# Nanobody recognition of a DUF192 protein

The target was a DUF192 domain-containing protein from Methanohalophilus.

Target sequence: MLLKVNGKMIARDVEMADNLLKRTRGLMFRMNILQDYAMFFSINKPCRFSIHMLFVPFFLDVFFLDSNYRITQIESLRPWLGFTRAKYATRYMVEMPAGSVEKFGLEVGQKMSLENTHS

Starting nanobody, numbered sequentially rather than by an antibody scheme: EVQLLESGGGEVQPGGSLRLSCAASGFTFSEYPMSWYRQAPGKQREWVSTILYDGSTDYAESVKGRFTISRDNAKNTLYLQMSSLRAEDTAVYYCAKGEYAFGVYLIPDDSWGQGTLVTVKP

The predicted pose of the binder on its target:
């Protein structure tokens, strides 16, 4: 699964998630991931929400997407203290390594696409 | 529907104590992390404390040693015992039902309580 913006690949290892994780402390150690990675979190019932880096000991670039995969909001959040609220009803949330915004020139209004490279 | 009903707020002298409660319904309370947040007039909402499904707790530095979060899963109730209260603790206190989205703590807008006011008199 590849994640692209404007035909440009921004992640080669995309993990899709829609499950609630109830064990936070054991998972913080596992956020040490490679640069070509993205977590693509699906919010089954689109809503507005707040997010907090409470259990995240490193920087993240976080993207809020609408139902059309369009970036509606971009947040570069600091460890532990980063807090923000989605401005719009959000269908998908994408988590990428720190620096991804600058590396790929990502901007609000761009459309992300998921491409299955293995059928 | 998620419903969270806070109570126990009020006026208190500096150095005093209060116990906040949050009655929860509409979800399986024992399976979710629960948190307290607070918001002083003119300020951003700030995190106070979280208790996980397994009873593990964490606190903002500003309240460590003074506040104790706990839960009673049989009564679907979240508590915040506050002691050694200070003027800077004056705020509306909110109960929140959280979700954990792979490394990020997420609170939907409909997963907050209405809040209970705590006023520490000068």

All structures and binding effects described here were computed, not measured.

## 1. A101L and P108L

Predicted affinity after A101L and P108L stood far below that of the starting design, which remained the current lead. In the binder's CDR3, A101 had rested against target F41, while P108 had only grazed target C47, R48 and F49. The mutant could not be placed reliably on the target, so contacts explained neither mutation's part in the loss.

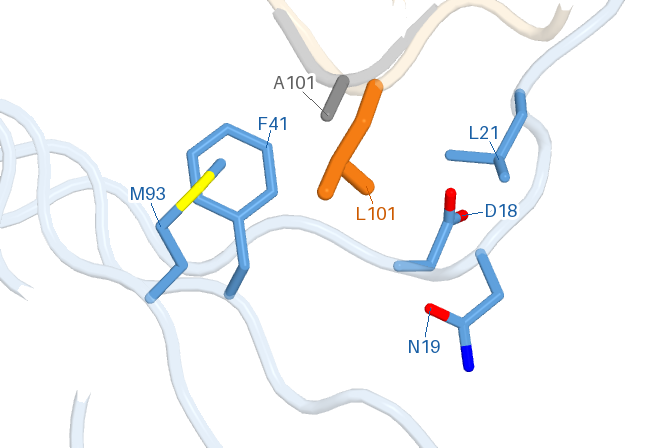
A101L near target F41 and M93, with the old side chain gray, the new one orange and target residues blue. These views use one predicted model apiece and draw its polar contacts as dashes; only those that persist from model to model count as bonds in the text.

## 2. G103F

Introduced into the current lead, G103F produced a large gain in predicted binding. The CDR3 glycine had scarcely reached target F55 and V56. Phenylalanine lay against target L27, R30, M39, V56, F58 and L60, and its backbone hydrogen-bonded to target E95. Filling this largely hydrophobic pocket probably drove the gain, and the mutation was carried forward.

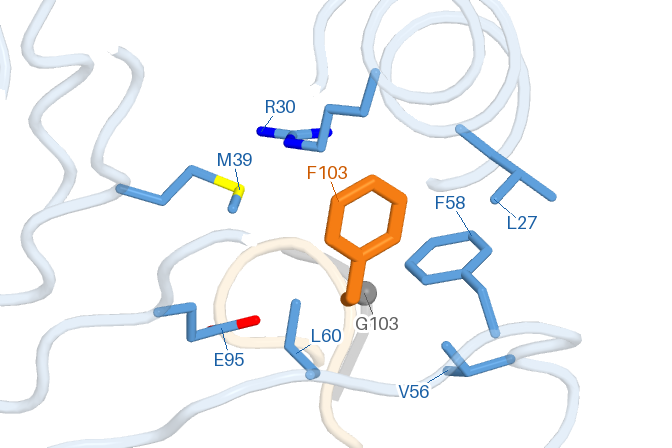
G103F among target L27, R30, M39, V56, F58, L60 and E95.

## 3. A101L and F103G

Applied to the current lead, A101L with F103G strongly disfavored modelled binding. The pair removed the pocket-filling ring and enlarged the alanine beside target F41. Either could have been costly, but no dependable complex emerged to show how. Neither was kept.

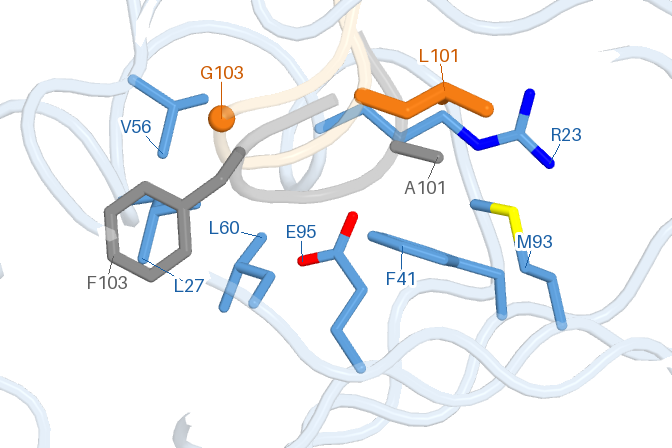
F103G and A101L with target L27, F41, V56 and L60.

## 4. D58Y and Y100I

Compared with the current lead, D58Y with Y100I was predicted to enhance affinity. In CDR2, aspartate had touched target F55, and tyrosine reached target F29 as well. In CDR3, Y100 had made only glancing contacts, whereas isoleucine settled against target T24 and M28. Better nonpolar packing at either site could have accounted for the gain, and both mutations were retained.

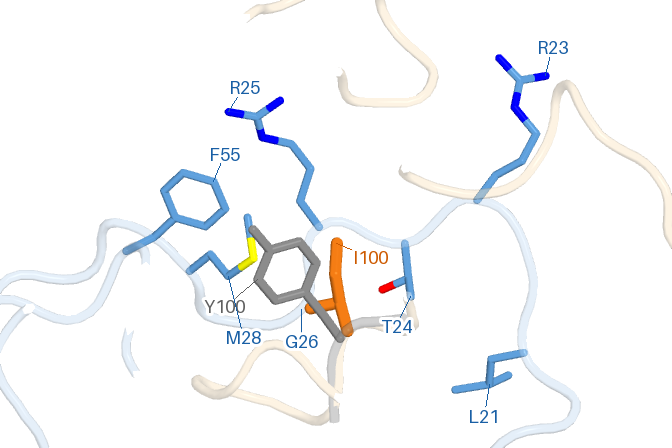
Y100I beside target T24, M28 and F55.

## 5. E99Y and V104S

E99Y with V104S made predicted binding much weaker, and the current lead was unchanged. CDR3 position 99 exchanged a faint contact with target N19 for packing against target L20. Binder V104 had fitted against target I51, M93 and E95, while serine offered only a hydrogen bond to E95. That bond probably repaid little of the lost hydrophobic contact, although E99Y may have shared the blame.

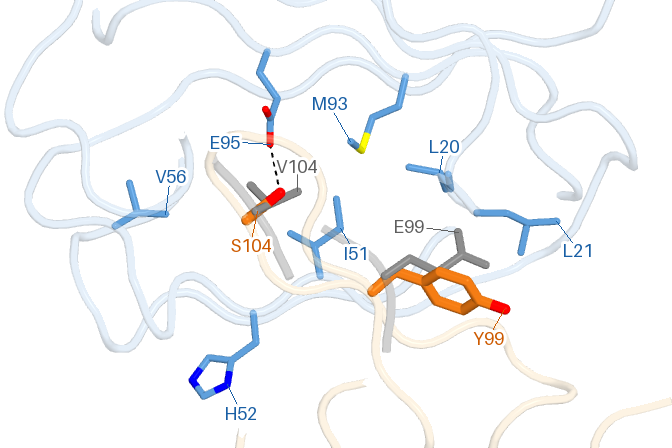
V104S and E99Y with target L20, I51, M93 and E95.

## 6. Y58L and A101M

Computed affinity after Y58L and A101M fell far below that of the current lead, and both were dropped. Leucine kept target F55 but traded target F29 for L54. Methionine, despite its length, still packed only against target F41, and binder E31 lost its salt bridge to target K22. Crowding at position 101 was a plausible cause, though this design did not isolate it.

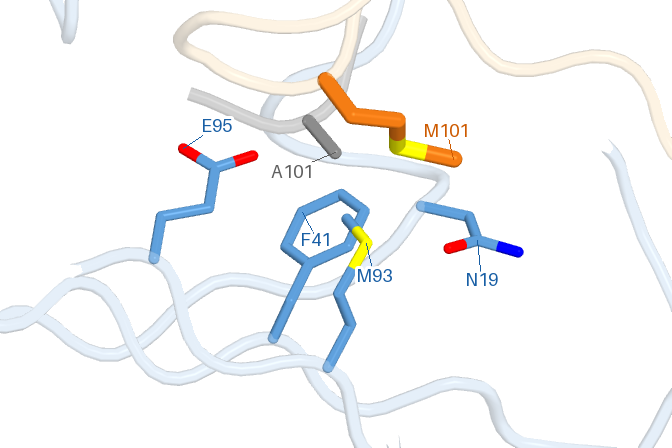
A101M near target N19, F41, M93 and E95.

## 7. I107N and D109Y

Introduced into the current lead, I107N and D109Y produced a large loss in predicted binding and were discarded. In CDR3, I107 and D109 had formed backbone hydrogen bonds with target strand residue S50 and nearby R48, respectively. D109 had also made a salt bridge to target R85, which neutral tyrosine could not reproduce. The mutant's placement was too uncertain to reveal its contacts.

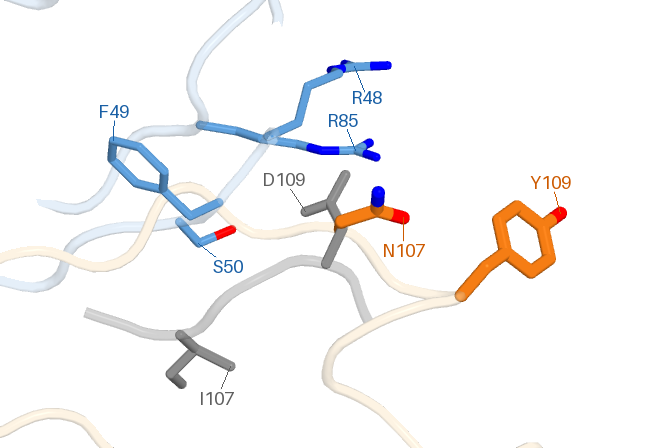
D109Y and I107N laid onto the earlier design's pose, beside target R48, F49, S50 and R85.

## 8. I107N

Applied alone to the current lead, I107N strongly disfavored predicted binding and was rejected. The backbone hydrogen bond to target S50 survived, so the local contacts did not explain the result, although binder I100 lost touch with target M28. A β-branched residue such as isoleucine may support the extended backbone better than asparagine.

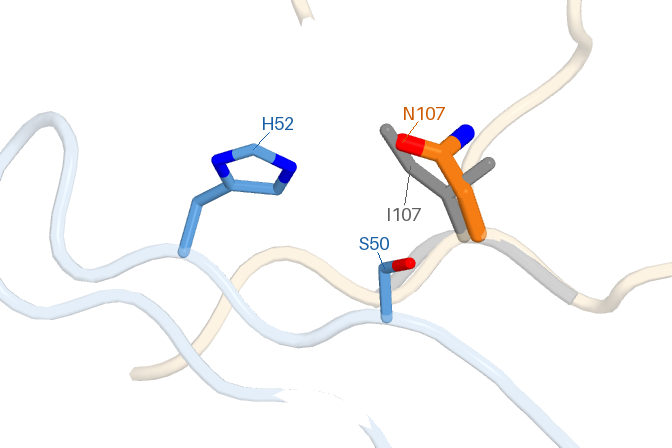
I107N beside target S50 and H52.

## 9. F102G and F103L

Compared with the current lead, F102G with F103L was predicted to raise affinity, and both were carried forward. Binder F102 had covered a broad patch including target M39, F40 and F41, which glycine largely vacated. Leucine at 103 kept target R30, I33, F58 and L60 and the backbone bond to target E95. Elsewhere, binder V104 gained its own backbone bond to E95, and binder L52 reached target F29. Glycine may have let the loop settle more favorably despite the lost packing, but the two effects were not separated.

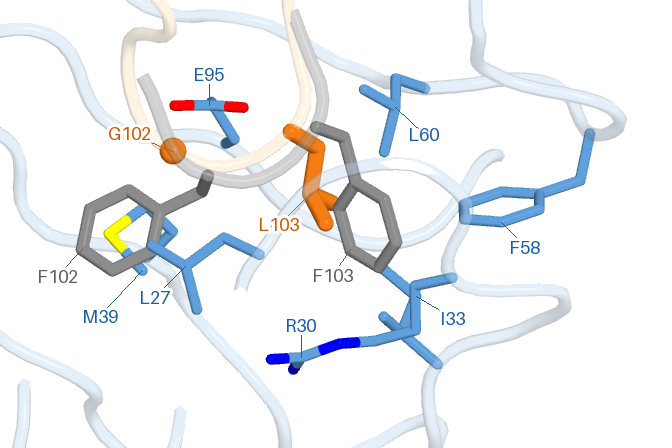
F103L and F102G among target R30, I33, M39, F58, L60 and E95.

## 10. Y58L and L106M

Y58L with L106M made essentially no difference to modelled binding, so the current lead stood. Position 58 again traded target F29 for L54, while methionine in CDR3 met the same target residues as L106, F49 and I51. Unless their effects cancelled, both hydrophobic replacements were tolerated, which pointed toward A101M as the liability in design 6.

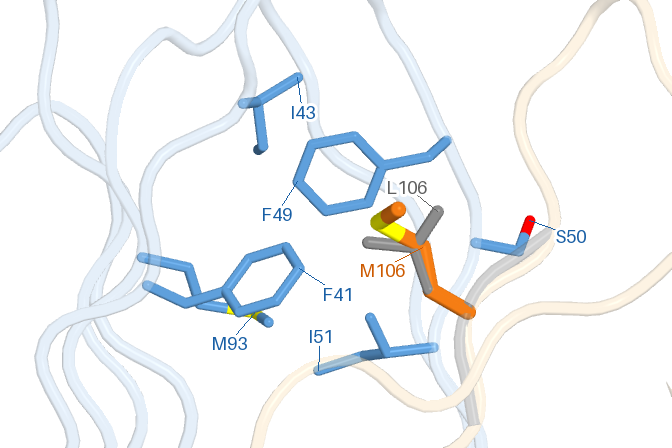
L106M near target I43, F49, I51 and M93.

## 11. Y53R and L103G

Predicted affinity after Y53R and L103G stood below that of the current lead, and neither was kept. In CDR2, Y53 had lain against target R23 and R25, whereas arginine hydrogen-bonded to the backbone of target K22. Glycine at 103 preserved its backbone bond to target E95 but emptied the pocket, and binder V104 lost its bond to E95. Both the cavity and added positive charge near a basic patch could have contributed.

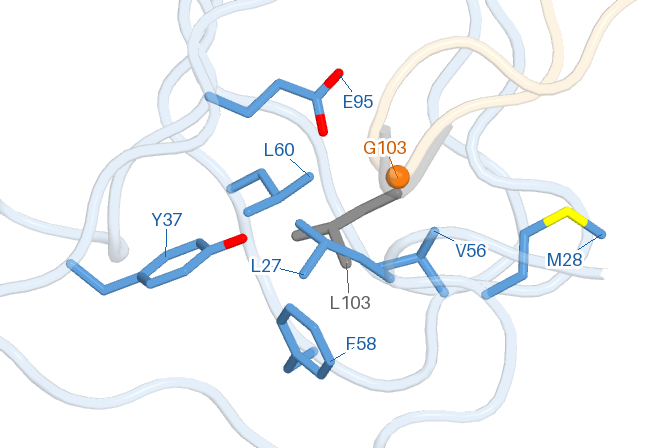
L103G with target L27, V56, F58, L60 and E95.

## 12. S56Y and L103W

Introduced into the current lead, S56Y and L103W produced no appreciable change in computed binding and were not adopted. CDR2 position 56 only skimmed target R25 with either side chain. Tryptophan kept leucine's partners, extended to target L27, Y37 and V56, and hydrogen-bonded to the backbone of target L27 and R30. Meanwhile, binder L52 lost target F29 and F55. The pocket apparently accepted a larger ring, but the design gained nothing overall.

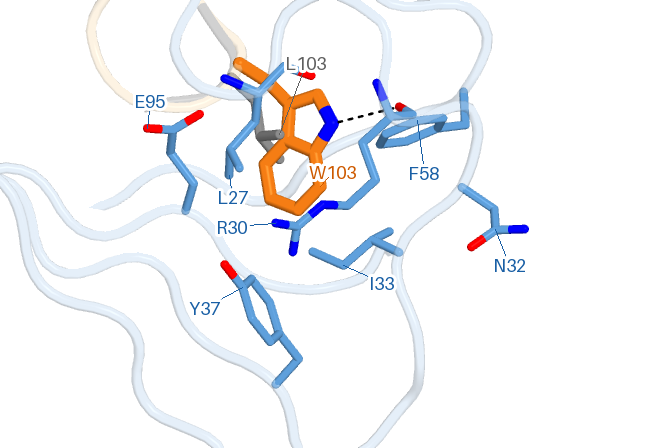
L103W among target L27, R30, I33, Y37 and F58.

## 13. L103G and P108S

Applied to the current lead, L103G with P108S strongly disfavored predicted binding, and both were set aside. Glycine again gave up the pocket, and binder L52 and Y58 both parted from target F29. Position 108 had little contact as either proline or serine, so any cost there may have come from losing proline's rigidity.

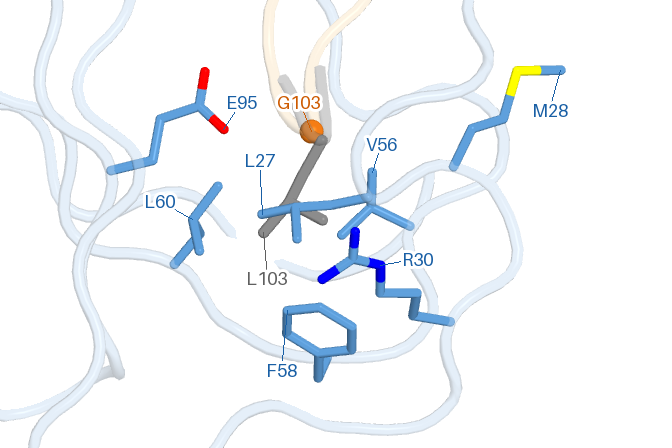
L103G near target R30, V56, F58 and L60.

## 14. Y58V and L106I

Compared with the current lead, Y58V with L106I was predicted to reduce affinity and was not retained. Valine only brushed target L54 and F55, where tyrosine had engaged F29 and F55. Isoleucine at 106 maintained contact with target F49 and I51. The shorter reach at 58 seemed the likelier cause, though an effect of branching at 106 was not excluded.

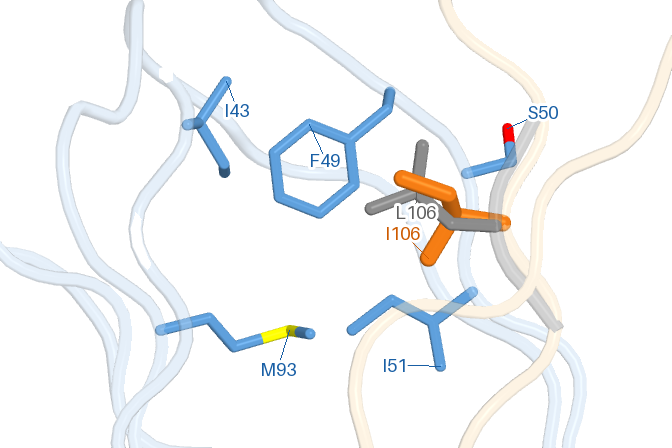
L106I beside target I43, F49, I51 and M93.

## 15. Y58R and G102I

Y58R with G102I made modelled binding weaker, leaving the current lead in place. Arginine held target F55 but lost F29. Isoleucine gained packing that glycine had lacked, against target A17, M39 and F41. However, binder L103 lost target I33, and binder D54 lost its salt bridge to target R25. Bulk at 102 may have shifted the fit, or the missing ring at 58 may have mattered more.

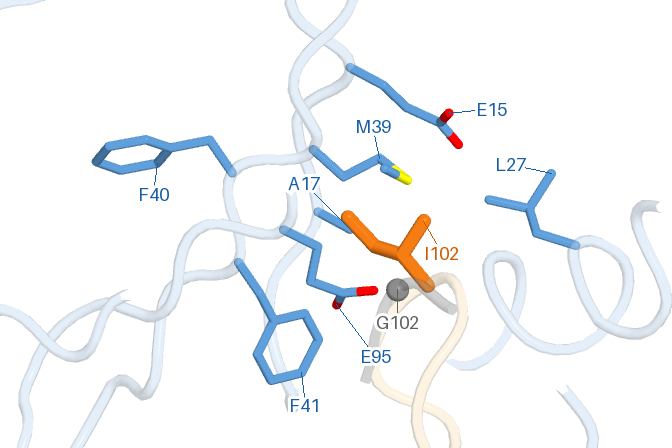
G102I with target A17, M39, F40 and F41.

## 16. A101V

Predicted affinity after A101V stood below that of the current lead, so alanine stayed. Valine kept target F41 and added M93, but the binder's CDR2 lost contacts with target R23, R25 and F29. Together with the leucine and methionine designs, this suggested that even modest bulk at 101 disturbed the wider interface.

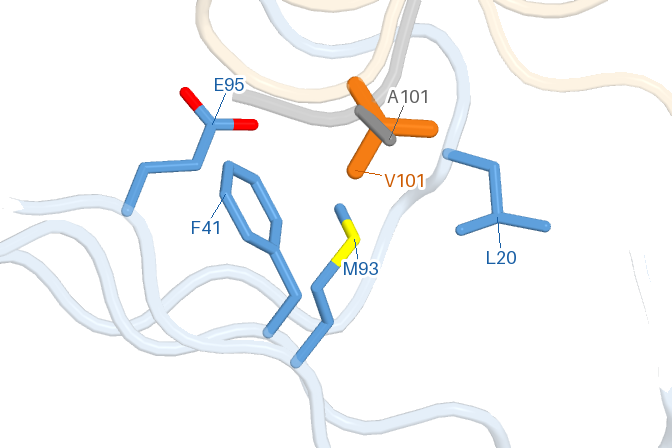
A101V near target L20, F41, M93 and E95.

## What the predictions favor

Design 9 was the best overall, with predicted binding far stronger than at the start. It differed from the starting nanobody by D58Y, Y100I, F102G and G103L.

Final sequence: EVQLLESGGGEVQPGGSLRLSCAASGFTFSEYPMSWYRQAPGKQREWVSTILYDGSTYYAESVKGRFTISRDNAKNTLYLQMSSLRAEDTAVYYCAKGEIAGLVYLIPDDSWGQGTLVTVKP

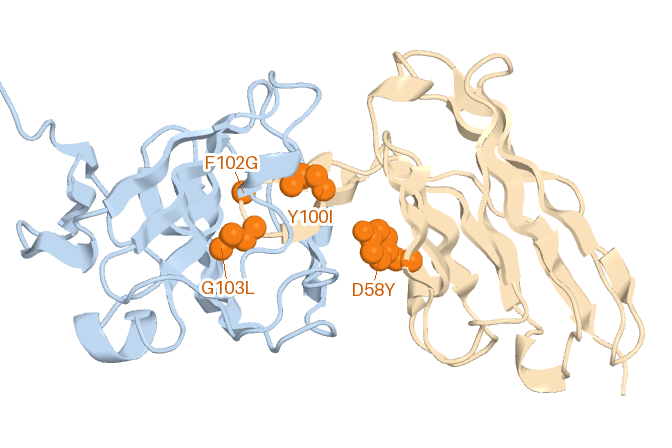
The final complex, with the target pale blue, the binder pale orange and the side chains that differ from the start as orange spheres.

The predictions favored a substantial hydrophobic side chain at binder position 103, in the pocket lined by target I33, F58 and L60. Leucine served in the best design, and aromatic rings also fitted. Around it they favored I100 against target M28, a small A101 against target F41, glycine at 102 in combination with L103, and nonpolar residues at 104 and 106 against target I51. Binder I107 and D109 paired with the target backbone, and D109 also supplied a negative charge opposite target R85.

In CDR2, the preferred designs placed Y53 against target R23 and R25, and tyrosine at 58 against target F29 and F55, with leucine apparently tolerated there. The clearest things to avoid were glycine at 103, enlargement of A101 and asparagine at 107. Serine at 104, arginine at 53, valine or arginine at 58, and replacement of P108 or D109 were also suspect, though each was tested only alongside another mutation.